Side-chain substitutions in a minibinder against a putative periplasmic protein

The target was a putative periplasmic protein from Gammaproteobacteria.

Target sequence: MSQRDMNQCAGIDYKKAESELFRVITEINKLYKDEEKFLVNLEKSQRNWEAQLELDLDLKFPRAGDPMYYGSIFPMCYSGYKTRLTLQRIAFLKEWLIGSREGEVCSGSIMNEYYIKNAKE

Starting minibinder sequence: DDDDESEDEIIDRIVEEVADLLEEVGLKSPKARRLFAELVARFLLRQNGVSDDFAEEVVERALEVFARR

In silico complex, binder last:
């Protein structure tokens, strides 16, 4: 497998992660459609996370705008790091789809897991 | 193939897709609808390689399409 092939595979992996993030956010909006305050905060949280992702990429790869600086492996490294951060975001947001266990006292806005099961039926 | 689509055709398709998502999700609040539309418009434009400069147009058009349904 060539470096060009590995760079392309990393780009596909990122597109999959981005699509999964989109799916998770859409599902949260559907499940929590009656929770206006939460949904306002979700949108704000997501906007800020997107801005933070860009800044963290700039922090890690400050010379990304220079095509000669990092070499041919760079697209794979960039996409791989982007994917890693996106998967962390997905895992965090999935807490709202998994739901809280009965008796959990620190659940906050997270819906009880049994109510989520019934809502999906 | 998607490479043969014009930018205007891509934007038109995204507008319809945002309107479809608004119907599917079922948000009742106009504020929640706008916030969701803004978020998904950015995602769809980015996935299709179209500038975020079109996000406001996509949102306004999608909310209009949704309102007529």

All structures and all changes in binding described here came from prediction, and none from measurement.

1. V25E was checked in silico and looked like a large step down from the starting design, which remained the parent. Val25, in the binder's first helix, had rested against Asn29 and Lys30 of the target. With glutamate there, the binder could not be placed reliably, so no new contacts could be read. One possible explanation was that a longer, charged side chain fitted poorly where a compact one had been.

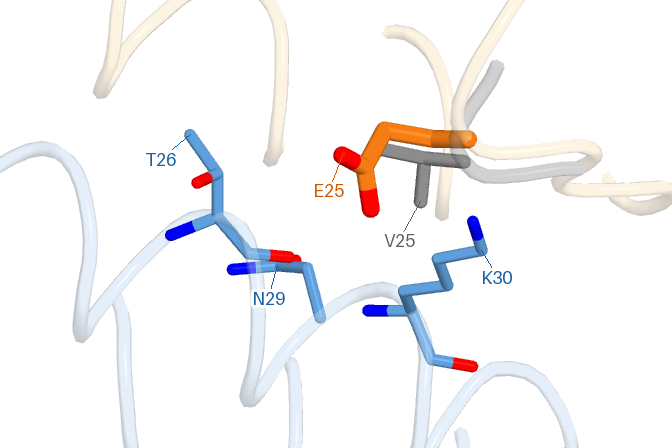
V25E beside target Thr26, Asn29 and Lys30, with the old side chain in gray, the new one in orange and target residues in blue. In every panel, a dashed line is a polar contact in that particular model; some don't hold up in repeat predictions, and the text doesn't count them.

2. D52E was expected to improve binding, and this variant became the parent. Position 52 lay in the binder's third helix, where neither aspartate nor glutamate made a lasting contact with the target. Elsewhere, binder Arg46 gained a salt bridge to target Glu50. The substitution added a methylene group at the same charge and may have acted indirectly, since its own contacts did not explain the gain.

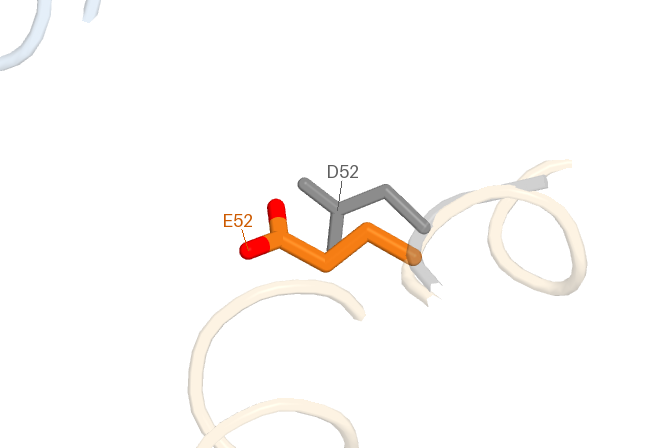
The D52E substitution, with no target residue near enough to be drawn.

3. With L21E, predicted affinity fell below that of the parent, and the substitution was dropped. Leu21, in the binder's first helix, had lain against target Phe22. Glutamate still reached that ring, but binder Val25 lost its contact with target Asn29. A carboxylate is costly to withdraw from water, which probably made it a poorer partner than leucine for an aromatic surface.

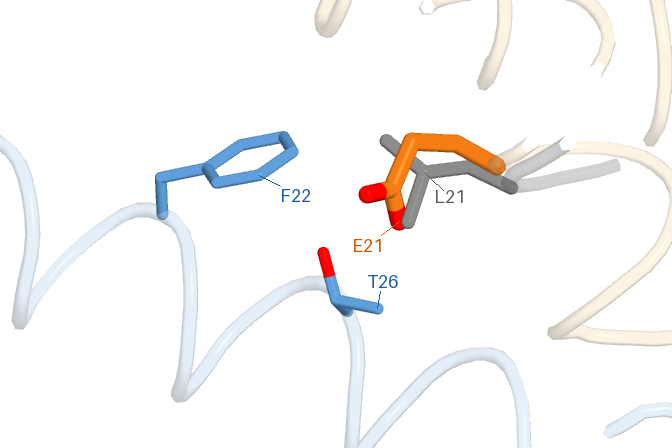
L21E shown with target Phe22 and Thr26.

4. The change V25R made the binder's modelled hold on the target far looser, and the parent was kept. Where valine had met target Asn29 and Lys30, arginine yielded no dependable arrangement of the complex. Because opposite charges had now failed alike at binder position 25, the sign of the charge was unlikely to be the cause. Side-chain length, or the cost of burying any charge, was more plausible.

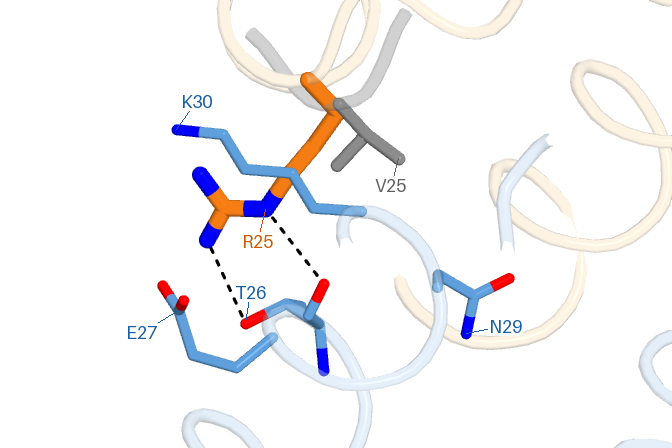
V25R shown with target Thr26, Glu27, Asn29 and Lys30.

5. Compared with the parent, R46A was computed to bind worse and was not retained. Arg46, in the binder's second helix, had formed salt bridges with target Glu18 and Glu50, whereas alanine made no persistent contact. Binder Arg42 gained a salt bridge to target Glu43, evidently without making up the loss. This acidic part of the target appeared to favor the reach and positive charge of arginine.

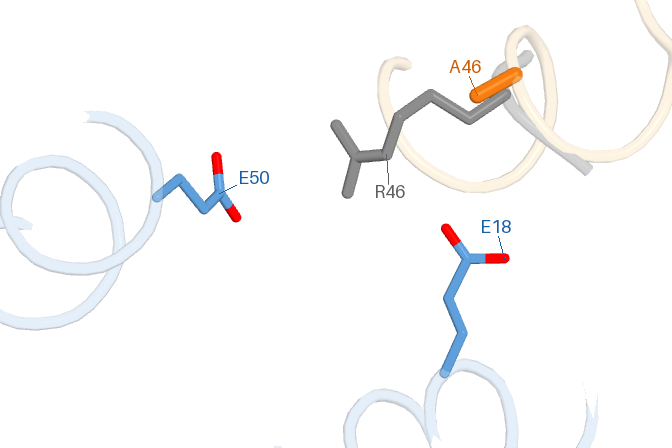
R46A shown with target Glu18 and Glu50.

6. On computational testing, A32W appeared to be a severe downgrade, so the parent stood. Ala32, in the binder's second helix, had only grazed target Leu39, and the tryptophan variant had no trustworthy placement on the target. Light contact did not necessarily mean spare room: the alanine probably faced the target across a gap too narrow for an indole ring.

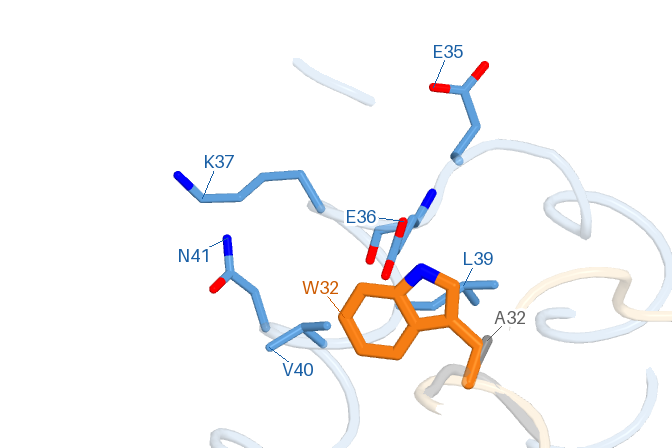
The A32W variant laid onto the parent's pose, with nearby target residues including Glu36, Leu39 and Val40.

7. L39A was expected to weaken binding and was set aside. From the middle of the binder's second helix, Leu39 had packed against target Glu43 and Gln46, while alanine merely brushed Glu43. A salt bridge again appeared between binder Arg42 and target Glu43 without rescuing the variant. Polar side chains also offer carbon surface for packing, and leucine was probably long enough to cover it where alanine was not.

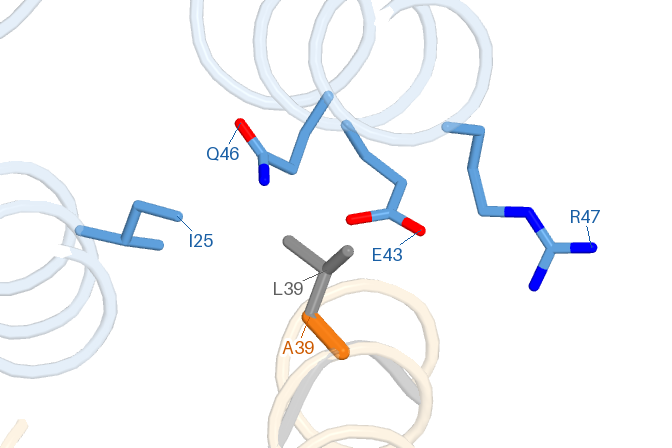
L39A shown with target Ile25, Glu43, Gln46 and Arg47.

8. With E38D, predicted affinity stayed at about the parent's level, and glutamate was kept. Either acid at this position in the binder's second helix lay near the like-charged target Glu43. Aspartate added a salt bridge to target Arg47, but binder Arg42 lost its bridge to target Glu50. The shorter side chain thus seemed to trade one ion pair for another while leaving the repulsion in place.

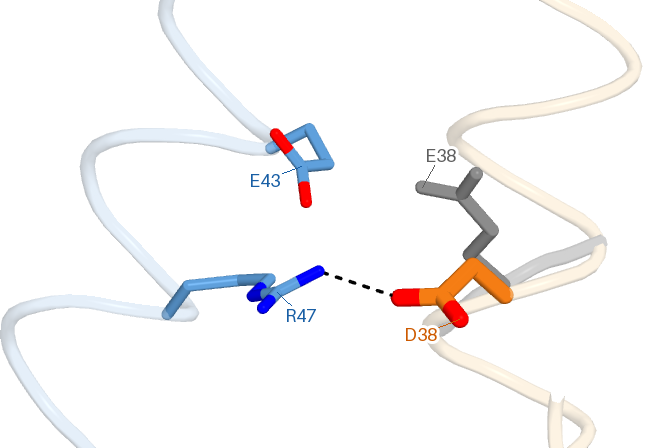
E38D shown with target Glu43 and Arg47.

9. The change L35A tightened the modelled hold on the target and was carried forward, making D52E+L35A the parent. Leu35, in the binder's second helix, had contacted target Val40 and Glu43, of which alanine kept only Glu43. Binder Lys31 shifted from target Val40 to Glu36, binder Glu24 settled against target Lys30, and binder Val25 gained a backbone hydrogen bond with target Lys33. Removing bulk may have let the neighboring parts of the binder seat more closely.

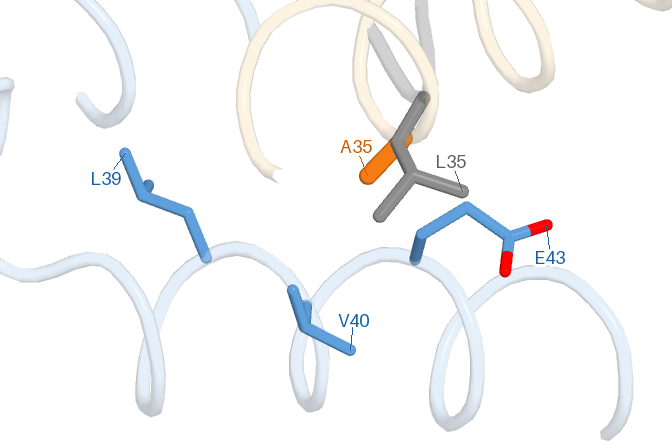
L35A shown with target Leu39, Val40 and Glu43.

10. A35G, examined in silico, seemed to make little difference, and alanine stayed. Glycine only skimmed target Glu43. Binder Leu27 gained contact with target Asn29, binder Lys31 moved from target Glu36 back to Val40, and binder Glu24 approached the like-charged target Glu27. Binder Leu21 parted from target Phe22, and the backbone hydrogen bond with target Lys33 disappeared. These shifts apparently balanced, suggesting that smallness mattered more here than the methyl group itself.

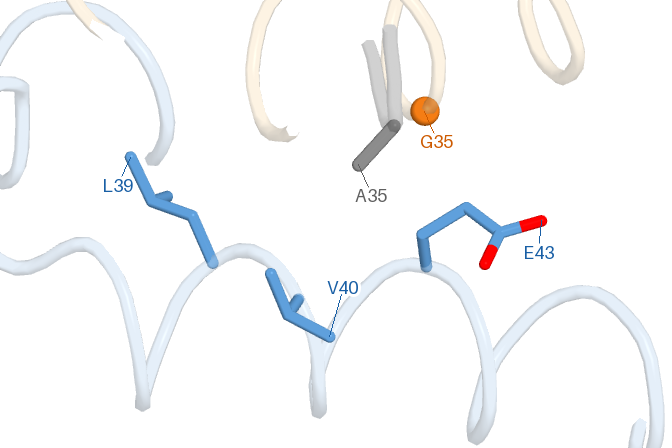
A35G shown with target Leu39, Val40 and Glu43.

11. S29G was expected to leave binding much as it was and was not adopted. Ser29, in the loop between the binder's first two helices, had leaned on target Glu36 and hydrogen-bonded to it, whereas glycine hardly reached it. However, binder Lys31 gained a backbone hydrogen bond to that glutamate, and binder Leu27 and Lys28 met target Asn29 and Asp34, respectively. A more flexible loop may have compensated for the missing hydroxyl.

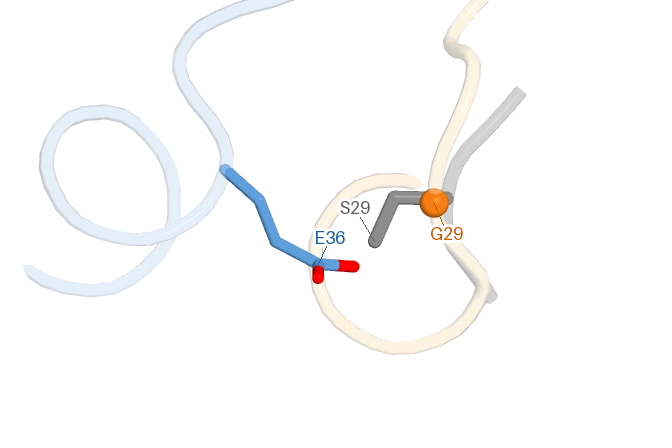
S29G shown with target Glu36.

12. With V40R, computed affinity diminished relative to the parent, which was retained. Val40, in the binder's second helix, had sat against target Phe22, while arginine made only glancing contact with target Phe22 and Thr26. Binder Leu21 and Leu39 also lost their packing against target Phe22 and Ile25, respectively. Although binder Glu52 no longer lay near the like-charged target Glu50, the long, charged side chain appeared to disrupt the hydrophobic center of the interface.

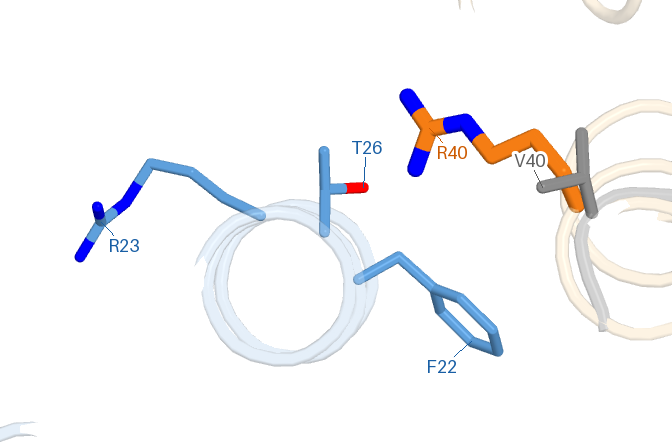
V40R shown with target Phe22, Arg23 and Thr26.

13. The change V25S left the predicted hold neither clearly tighter nor looser, and valine was kept. Valine's packing against target Asn29 and Lys30, and its backbone hydrogen bond with target Lys33, gave way to faint contacts. Binder Glu24 lost its packing and salt bridge with target Lys30, and binder Leu21 left target Phe22. The contacts did not explain why these losses cost so little. Set beside glutamate and arginine, both tested on earlier parents, serine suggested that a small, uncharged residue was sufficient here.

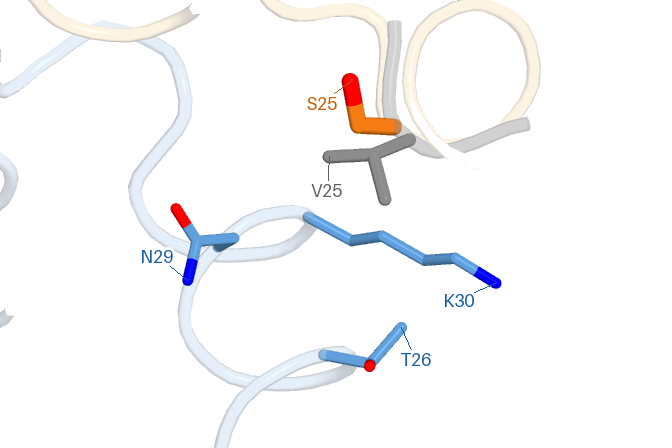
V25S shown with target Thr26, Asn29 and Lys30.

14. Against the parent, Q47Y was computed to be roughly equivalent and was not carried forward. Gln47, near the end of the binder's second helix, had hydrogen-bonded to target Glu18. Tyrosine instead lay against target Lys15 and made a backbone hydrogen bond with it. An aromatic ring can pack along the aliphatic part of lysine, and the new interactions were presumably worth about as much as the old.

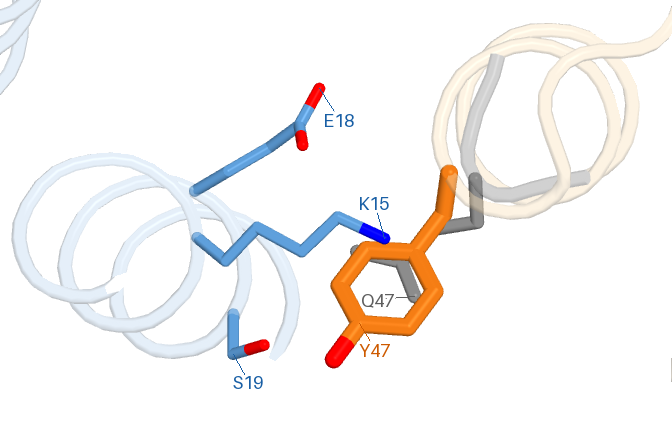
Q47Y shown with target Lys15, Glu18 and Ser19.

15. V40A looked like an upgrade when checked in silico, and D52E+L35A+V40A became the parent. Alanine preserved the contact with target Phe22, which binder Phe36 now also reached. Binder Arg46 gained packing against target Glu18, and binder Gln47 gained a backbone hydrogen bond with target Lys15. Together with the loss predicted for arginine, this suggested that a small side chain at position 40 let the second helix lie closer to the target.

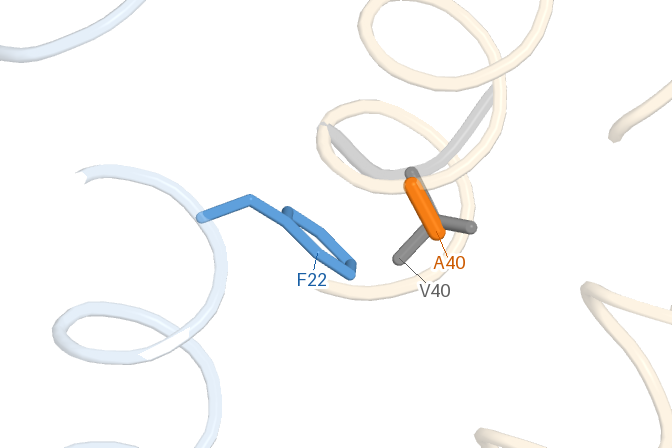
V40A shown with target Phe22.

16. F43D was expected to reduce binding and was rejected. Phe43, in the binder's second helix, had spanned target Glu18, Ser19 and Phe22. Aspartate kept the Phe22 contact but placed a negative charge beside Glu18. Binder Arg46 lost its packing against that glutamate, and binder Gln47 lost its hydrogen bonds to target Lys15 and Glu18. Both repulsion and the loss of aromatic surface probably contributed, although this variant could not separate them.

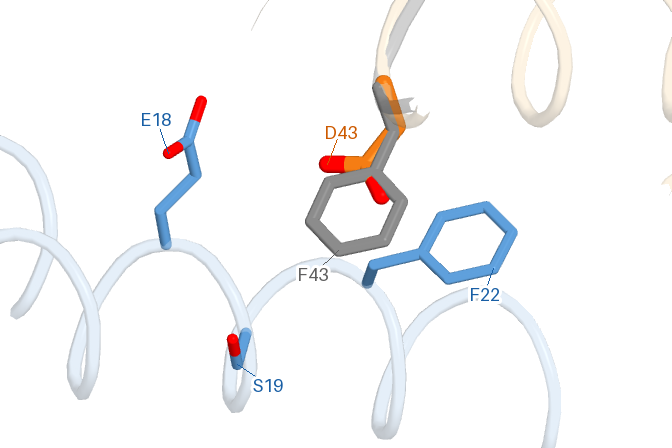
F43D shown with target Glu18, Ser19 and Phe22.

17. With Q47Y, now made in the parent carrying V40A, predicted affinity was essentially retained, and glutamine stayed. Binder Gln47 already had a backbone hydrogen bond with target Lys15, alongside its bond to target Glu18. Tyrosine kept the former and exchanged the latter for packing against Lys15. The trade therefore appeared even in both backgrounds.

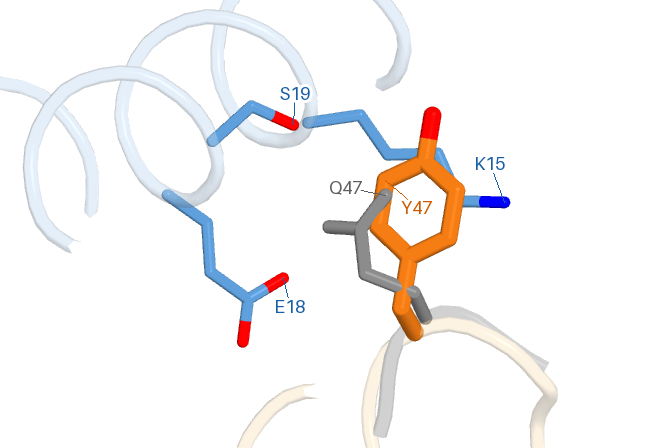
Q47Y in the V40A-containing parent, shown with target Lys15, Glu18 and Ser19.

18. The change L21M had no clear effect on the modelled hold, and the parent was unchanged. Methionine lay against target Phe22 as leucine had, and binder Val25 regained contact with target Asn29. Since glutamate had also reached this ring yet fared worse, nonpolar character seemed to matter more than exact shape at binder position 21.

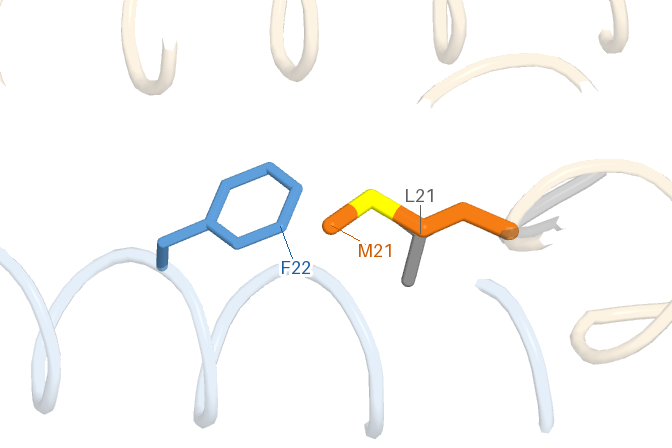
L21M shown with target Phe22.

The best design of the series was D52E+L35A+V40A. It was predicted to bind far better than the starting design, and its interface was modelled with confidence.

Final sequence: DDDDESEDEIIDRIVEEVADLLEEVGLKSPKARRAFAELAARFLLRQNGVSEDFAEEVVERALEVFARR

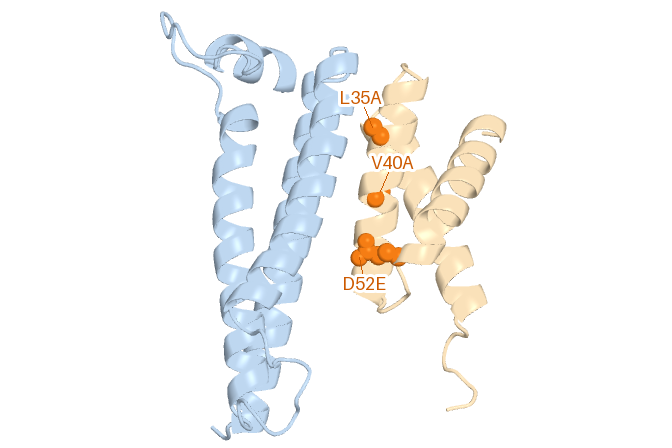
The whole final complex, with the target in pale blue, the binder in pale orange and the side chains that differ from the start as orange spheres.

Overall, the predictions favored an interface carried mainly by the binder's second helix. Target Phe22 was best surrounded by nonpolar binder residues: leucine or methionine at position 21, alanine at 40 and phenylalanine at 43, with the unvaried Phe36 alongside. Binder Leu39 supplied packing against target Ile25, Glu43 and Gln46, and binder Arg46 paired with target Glu18 and Glu50. Small side chains were preferred where the binder seemed to approach closely, namely valine or serine at 25, alanine at 32, and alanine or glycine at 35. Glutamate was favored over aspartate at 52 for unclear reasons, while binder positions 29, 38 and 47 tolerated the alternatives tried. The predictions argued against long, charged residues at binder positions 25 and 40, bulk at 32 and 35, acids at 21 and 43, and trimming Leu39 or Arg46 to alanine.